A site made of a helical surface and a neighboring loop poses a mixed chemical problem: a binder meets nonpolar side chains, charged groups and exposed backbone, and must make up for the water it displaces from each. The Asp23/Gls24 family envelope stress response protein from Eubacteriales presents such a site, here faced by an 83-residue minibinder. All structures and binding effects described are computed predictions, not laboratory measurements.

Target sequence: MDVRNSIDGSLQISNEVVAKIAKLATLEIDGVADVSSGSMQSVRGLLSKASLQKPVTVDLSDGVAVVQVHVIAKYGSKIMPVCAKVQENVKQTIQNMTGITVSRVDVIVAGLEEPAADQHK

Starting binder: NFFEIKLALALGGGSSREAASAFFNEYADLMIDAVENDDEEALEAIEAAVTQVGVPNEEFRFARRLLRRLLSWLYARLRRRRQ

Backbone model:
Amino acid sequence: MDVRNSIDGSLQISNEVVAKIAKLATLEIDGVADVSSGSMQSVRGLLSKASLQKPVTVDLSDGVAVVQVHVIAKYGSKIMPVCAKVQENVKQTIQNMTGITVSRVDVIVAGLEEPAADQHK
Amino acid sequence: NFFEIKLALALGGGSSREAASAFFNEYADLMIDAVENDDEEALEAIEAAVTQVGVPNEEFRFARRLLRRLLSWLYARLRRRRQ
């Protein structure tokens, strides 16, 4: 890390902004239905308020970010290629938009989108 | 008021880095919220405000450059959704 992050180390970019960028970058990938911590909480997760836990977490230390995203994959998508594209796009997008070095992006598939419309009602 | 809030941050910031950081974070948050609400008019207003904010130091110049890059990416996303 050359003088690469001297200005980034000078700007204290909030974890919330980085997390919002990571969410949008994740949603750009075909095969991602949503950024959410749980399809298995779609019915019962609301009872525990555990669904309020953030589906995107960011750990910023010494100008380096470790990002974790929880995704709901589209029904029928190929999970491993989707996750790889999410990792690459999230890393590149955060670095491009903020100048923060991203050392790791963890993608957690928290569920699958149901094909039935009943989940919308 | 955007301008009044950002002016207060510039005047009240302890260090130029803290002021530039607040400038970046506040505008980035507004931009992303505008896109999430599918509000291109708000995004255009935010772009105009970013352009009108002065560049008192190199930290602000860097922050504005990042905001313009973020704006470009967000406009592309917004236009894609409208198709």

The binder's first helix lies along target residues from Ser10 to Leu24. Its third helix reaches from the target's loop at Ile7 to the helical surface around Ile21, Glu28 and Met97. Every edit is to the binder, and each variant is built on the best design so far and compared with it.

The first variant is Trp73→Arg/Arg80→Lys. Trp73 rests against target Ile21, Leu24, Ala25, Glu28, Thr93 and Met97 and hydrogen-bonds to Glu28, which Arg80 only grazes. The predicted result is a large loss of binding relative to the starting design. No reliable complex emerges, probably because arginine cannot replace a broad indole ring on a mostly nonpolar surface, although the edits are not tested separately.

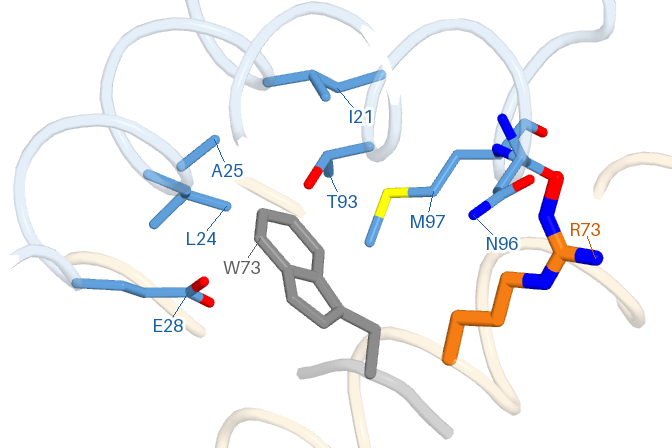
Trp73→Arg near target Ile21, Glu28 and Met97, with the old side chain gray, the new one orange and target residues blue. Each close-up shows one of several predicted models, with close polar atoms joined by dashes; the discussion ignores those that don't recur across predictions.

In Ile32→Asp/Arg80→Leu, the original isoleucine lies against target Lys20 and Leu24, and the arginine is peripheral. Calculations indicate that the pair strongly disfavors complex formation. The binder has no dependable placement, and a likely contributor is the cost of drawing a carboxylate out of water into a nonpolar contact.

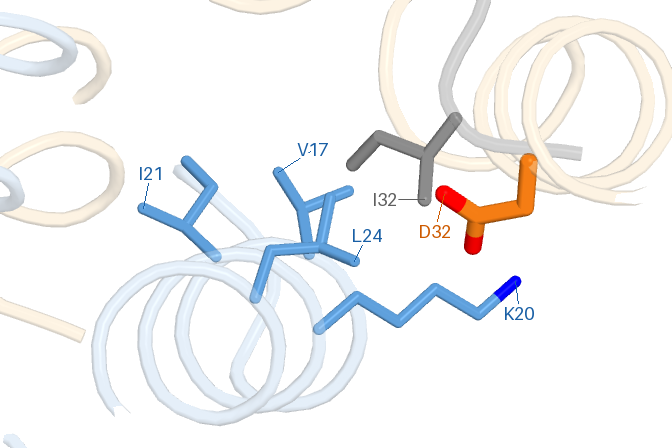
Ile32→Asp, overlaid on the earlier pose, with target Val17, Lys20, Ile21 and Leu24.

Ser21→Gln/Asp33→Trp replaces a serine hydrogen-bonded to the backbone of target Gln12 and an aspartate salt-bridged to target Lys20. In this binder, the pair sharply reduces predicted binding. The new contacts are uncertain, and disruption of either polar interaction could be responsible.

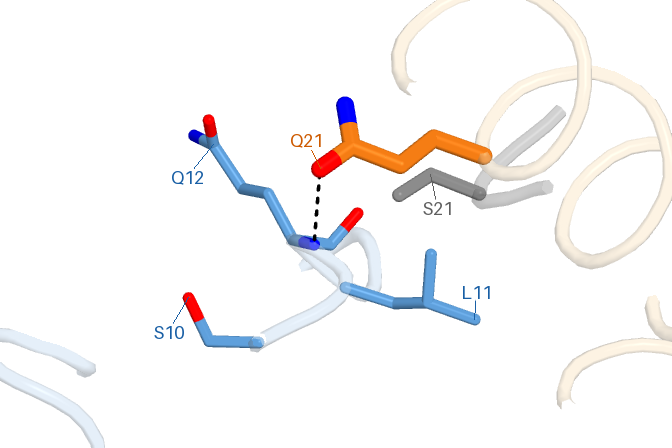
Ser21→Gln beside target Ser10, Leu11 and Gln12.

Ile32→Glu changes only the residue resting on target Lys20 and Leu24. The variant is predicted to bind far worse and is dropped. No convincing bound arrangement is found. Despite the nearby lysine, this position appears to need hydrocarbon contact more than an opposite charge, which also fits the aspartate variant.

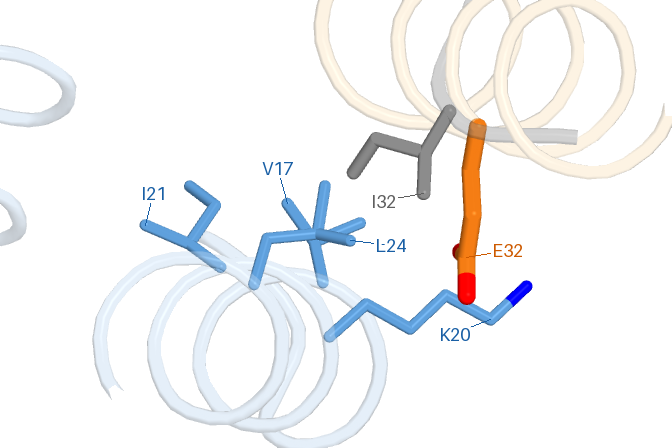
Ile32→Glu, overlaid on the earlier pose, with target Lys20, Ile21 and Leu24.

Arg17→Asn/Asn25→Thr alters residues facing the loop. Arg17 touches target Ser10, while Asn25 contacts target Ile13 and Ser14 and hydrogen-bonds to the backbone of Gln12 and Ser14. Relative to the best design so far, the modelled association weakens. Asn17 gains a hydrogen bond to the target's Ser10 backbone, but Thr25 merely brushes target Ser14 and Val17. Threonine probably lacks the reach of an amide that can bridge backbone groups.

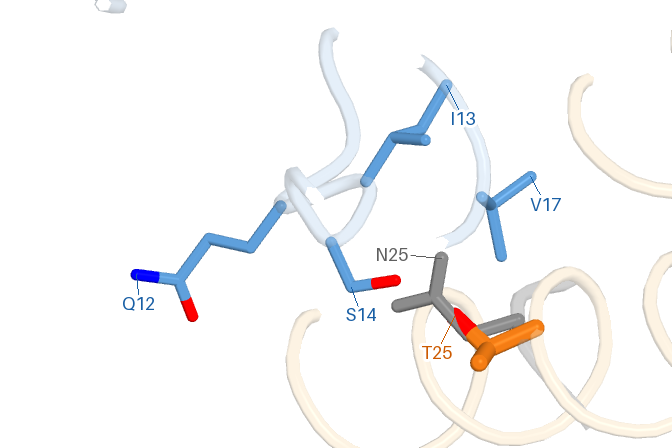
Asn25→Thr with target Gln12, Ile13, Ser14 and Val17.

Phe24→Met exchanges a ring lying on target Ile13 for a flexible chain. The result is a loss in computed binding. Met24 touches target Leu11 and Ile13, binder Glu59 also meets Leu11, and binder Arg69 shifts its hydrogen bond from the backbone of target Asn96 to that of Met97. These contacts do not explain the loss; perhaps the rigid ring costs less to hold in place.

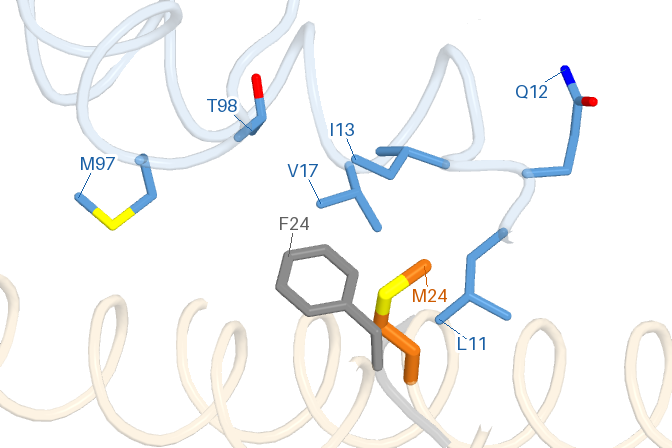
Phe24→Met among target Leu11, Ile13, Val17 and Met97.

Asn25→Leu/Trp73→Tyr changes both the amide bonded to the target's loop backbone and the indole set against its helices. Calculations indicate that complex formation is heavily disfavored, and they yield no trustworthy geometry. Leucine's side chain cannot hydrogen-bond and tyrosine covers less surface, so both edits may contribute.

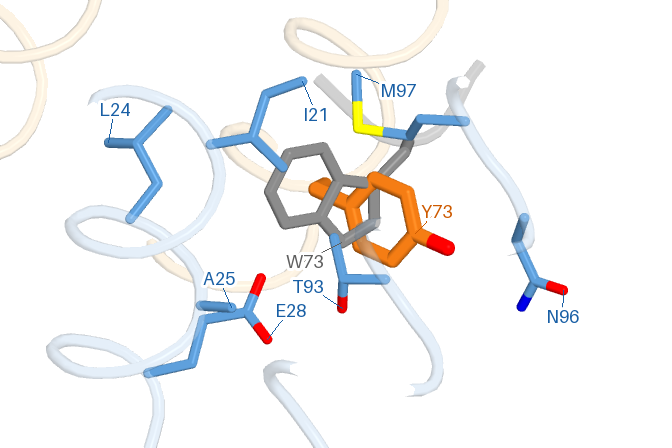
Trp73→Tyr with target Ile21, Leu24, Glu28 and Met97.

Leu70→Arg replaces a side chain nestled against target Ile21 and Met97. This edit greatly reduces predicted binding. The binder cannot be placed with confidence, plausibly because a long, charged side chain is poorly accommodated between nonpolar neighbors.

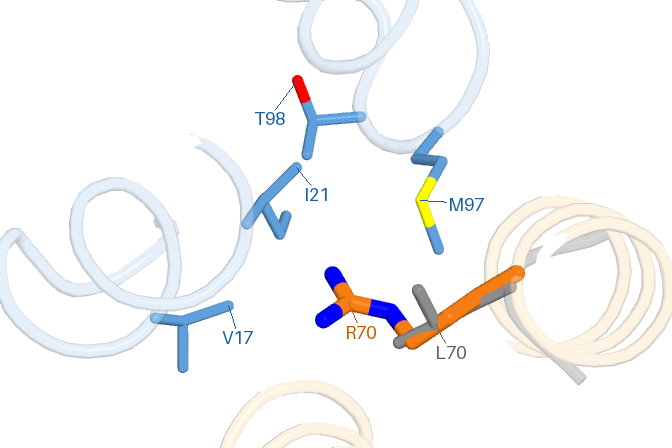
Leu70→Arg near target Val17, Ile21, Met97 and Thr98.

In Ser21→Phe/Arg69→Phe, the original residues hydrogen-bond to the target backbone at Gln12 and Asn96, respectively, and Arg69 also leans on target Met97. The variant is expected to bind far worse and is discarded. Its contacts are unresolved. Neither ring can supply those hydrogen bonds, and the bulk at position 21 may crowd the loop.

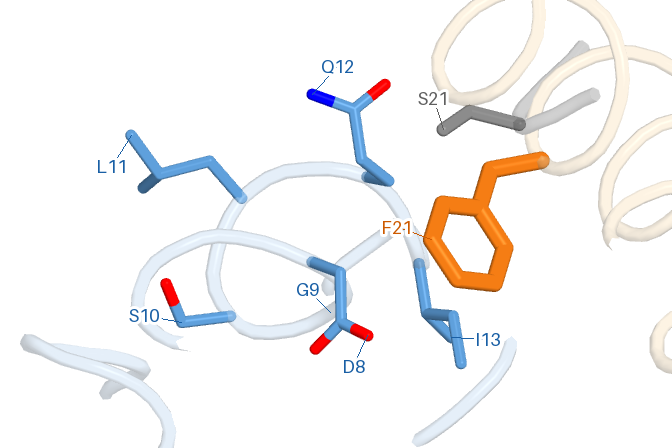
Ser21→Phe along the target loop from Asp8 to Ile13.

Ser21→Lys/Phe24→Met edits the serine bonded to target Gln12 and the ring on target Ile13. The predicted association is weaker than that of the best design so far. Lys21 still touches Gln12 but lacks the hydrogen bond, Met24 meets target Leu11 and Ile13, and binder Phe62 leaves target Asp8. Since Met24 alone is already unfavorable, the lysine's share is unclear.

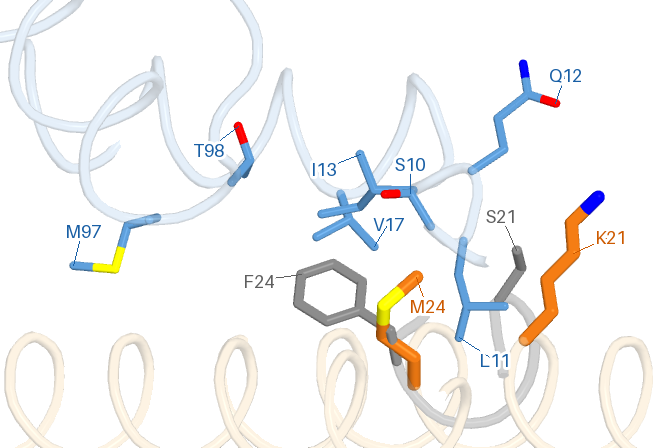
Ser21→Lys/Phe24→Met with target Leu11, Gln12 and Ile13.

Ser21→Phe/Phe62→Leu changes the same serine together with a ring that contacts target Ile7, Asp8 and Leu11. Computed binding shows a large loss, with no well-defined complex. Both variants containing Phe21 fare this way, which casts suspicion on that edit without isolating it.

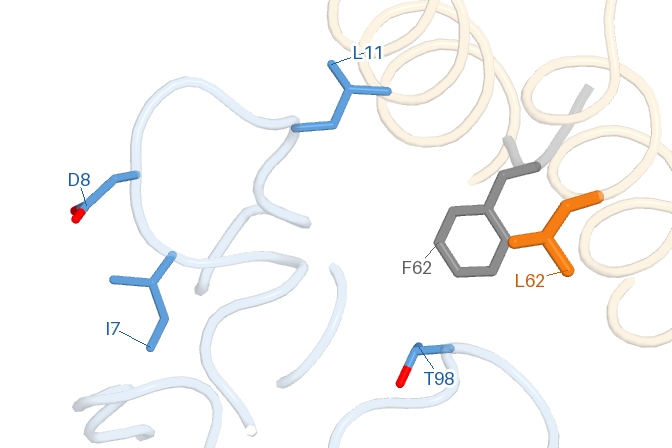
Phe62→Leu beside target Ile7, Asp8, Leu11 and Thr98.

Phe62→Glu/Arg77→Phe replaces that loop-facing ring and an arginine that touches target Leu24 and hydrogen-bonds to its backbone. Calculations indicate that the pair favors complex formation, and both edits are carried forward. Glu62 retains contact only with target Leu11, Phe77 lies against target Leu24 and Glu28, and binder Leu66 leaves target Thr98. Better coverage of Leu24 may outweigh the lost contacts, but either edit could account for the gain.

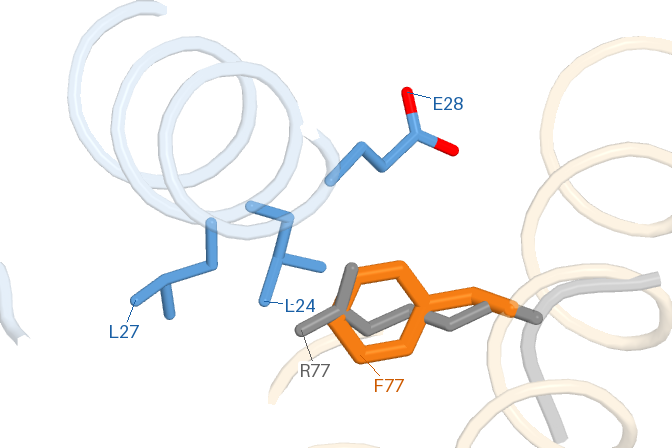
Arg77→Phe with target Leu24, Leu27 and Glu28.

On this new background, Ala28→Ile enlarges a side chain that meets target Val17. The edit reduces predicted binding severely. Ile28 still touches the same valine, so the contacts alone offer no explanation. The helices probably approach too closely here to admit a branched side chain comfortably.

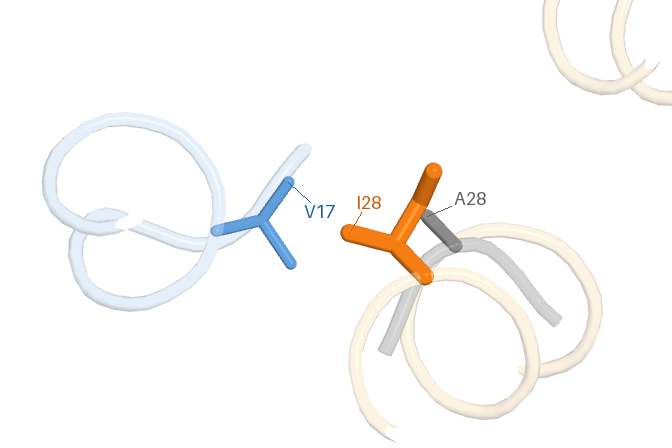
Ala28→Ile opposite target Val17.

Next comes Phe24→Leu/Arg80→His. In the best design so far, Phe24 contacts target Leu11 and Ile13, and Arg80 forms a salt bridge with target Glu28. The variant is predicted to bind worse and is dropped. The new leucine keeps the ring's partners, but His80 makes no lasting contact and binder Leu70 loses target Met97. The missing salt bridge, the smaller side chain at 24, or both may be responsible.

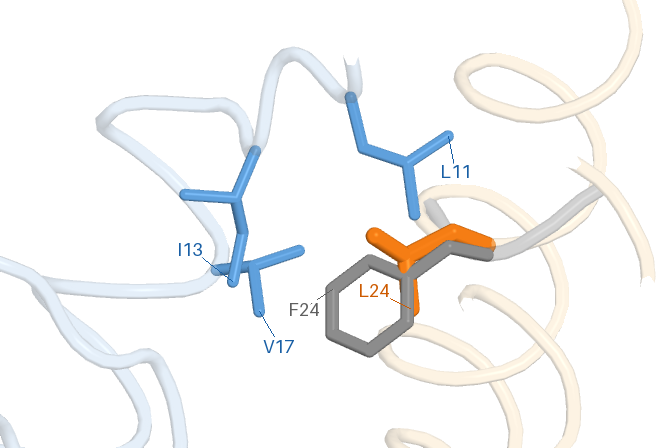
Phe24→Leu with target Leu11, Ile13 and Val17.

Phe77→Lys/Arg80→Lys replaces the ring on target Leu24 and Glu28 and the arginine paired with that glutamate. The modelled association is about the same, and the edits are not adopted. Lys77 keeps the ring's partners and takes over the salt bridge, Lys80 has no stable partner, and binder Leu66 regains target Thr98. The relocated charge pair may compensate for what is removed.

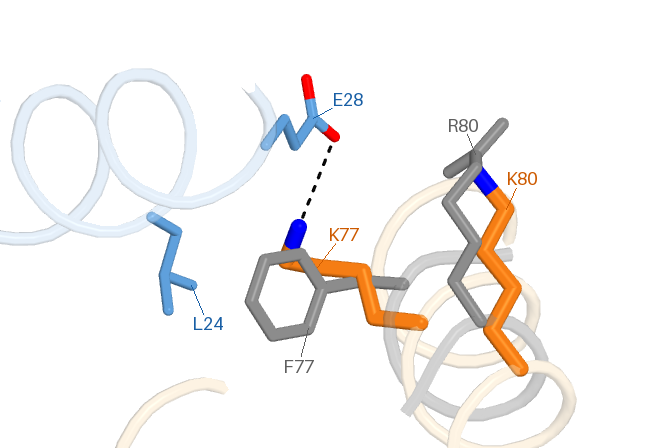
Phe77→Lys/Arg80→Lys beside target Leu24 and Glu28.

Leu70→Pro changes the third-helix residue that contacts target Ile21 and Met97. The predicted result is a large loss of binding, with no credible docked arrangement. Proline lacks the backbone NH needed for helical hydrogen bonding, so it probably distorts the helix as well as shrinking a nonpolar contact.

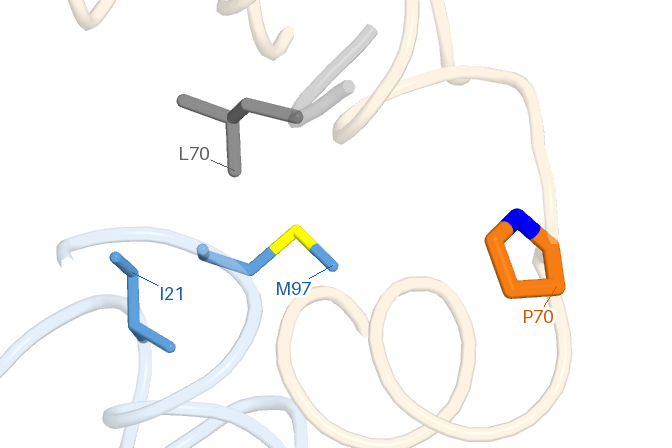
Leu70→Pro, overlaid on the earlier pose, with target Ile21 and Met97.

Ile32→Leu moves the branch point of the side chain lying on target Lys20 and Leu24. Calculations indicate that this favors complex formation, and the edit is retained. Leu32 contacts target Val17, Lys20 and Ile21. Unlike the acidic replacements, it preserves nonpolar character, and its shape or greater helix propensity may explain the advantage over isoleucine.

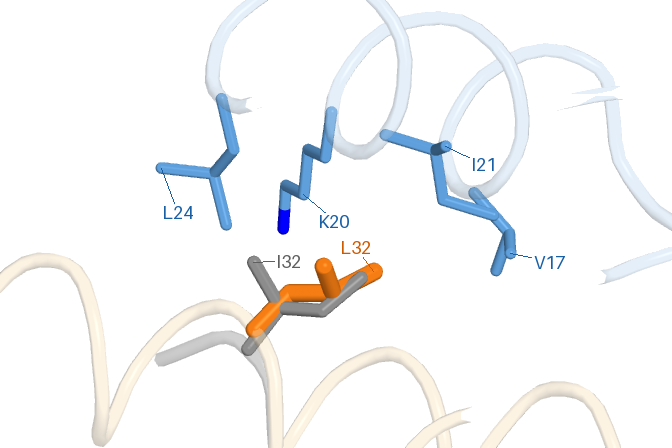
Ile32→Leu among target Val17, Lys20, Ile21 and Leu24.

In Asp29→Ser/Glu59→Tyr, the original aspartate pairs with target Lys20 but sits near the like charge of target Glu16, while Glu59 scarcely reaches target Leu11. The pair boosts predicted binding, and both edits are kept. Ser29 hydrogen-bonds to target Lys20, and Tyr59 covers target Ile7 and Leu11. Elsewhere in the binder, Asn25 adds a hydrogen bond to target Ser14, Glu36 meets target Lys23, and Leu32 leaves target Val17. Relief of repulsion and added loop coverage are both plausible causes.

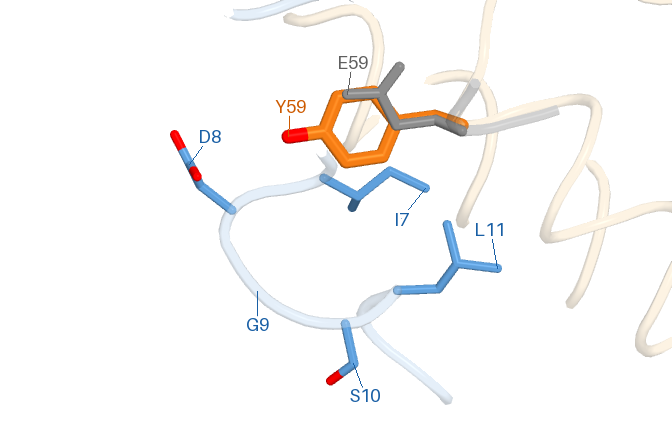
Glu59→Tyr along the target loop from Ile7 to Leu11.

Ile5→Asp alters a binder loop residue with no persistent target contact. The variant shows no clear gain or loss in predicted binding and is not adopted. Asp5 also stays clear of the target, which probably explains why its charge matters little.

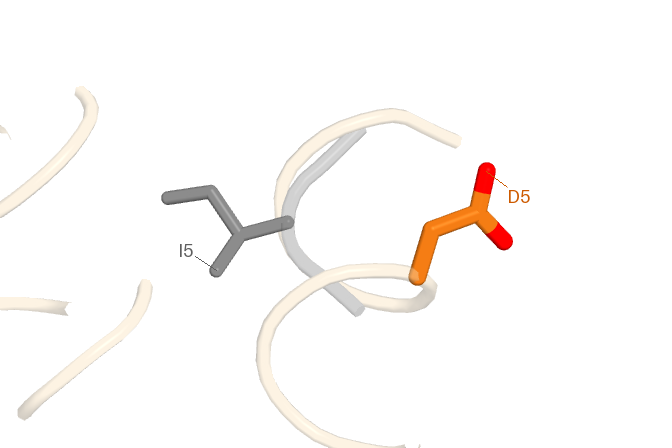
Ile5→Asp, with the old binder overlaid on the new pose and no target residue near enough to draw.

The best design overall carries Asp29→Ser/Ile32→Leu/Glu59→Tyr/Phe62→Glu/Arg77→Phe. It is predicted to bind far better than the starting design, and its interface is modelled with confidence.

Final binder: NFFEIKLALALGGGSSREAASAFFNEYASLMLDAVENDDEEALEAIEAAVTQVGVPNEYFREARRLLRRLLSWLYAFLRRRRQ

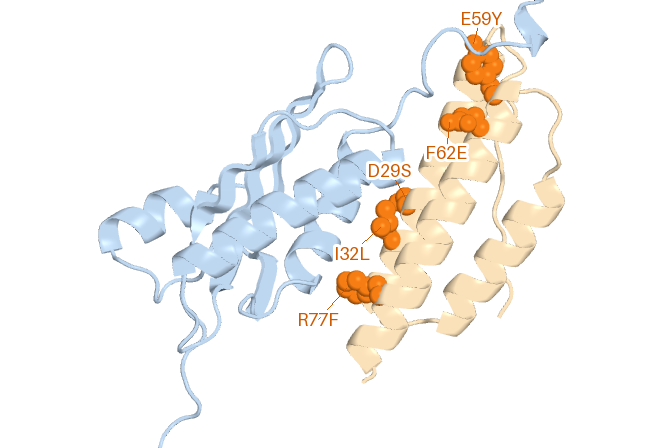
The final complex, with the target pale blue, the binder pale orange and side chains that differ from the start as orange spheres.

Against this target, the predictions favor a closely fitted nonpolar center. Binder Trp73 and Leu70 cover target Ile21 and Met97, leucine suits binder position 32, a small alanine at 28 faces target Val17, and phenylalanine at 24 lies on target Leu11 and Ile13. Around this center, the favored design keeps polar side chains that hydrogen-bond to target backbone: Ser21 and Asn25 along the loop, and Arg69 at target Asn96. Binder Asp33, Glu36 and Arg80 complement the charges of target Lys23's neighborhood and helix, pairing with Lys20, Lys23 and Glu28, respectively. At the edges, the predictions favor neutral Ser29 together with aromatic Tyr59, and Glu62 together with Phe77, though lysines at 77 and 80 serve about equally well. They disfavor an acid at 32, arginine or proline at 70, isoleucine at 28 and methionine at 24 and, on the evidence of paired edits only, replacement of Trp73 or of Ser21, Asn25 and Arg69.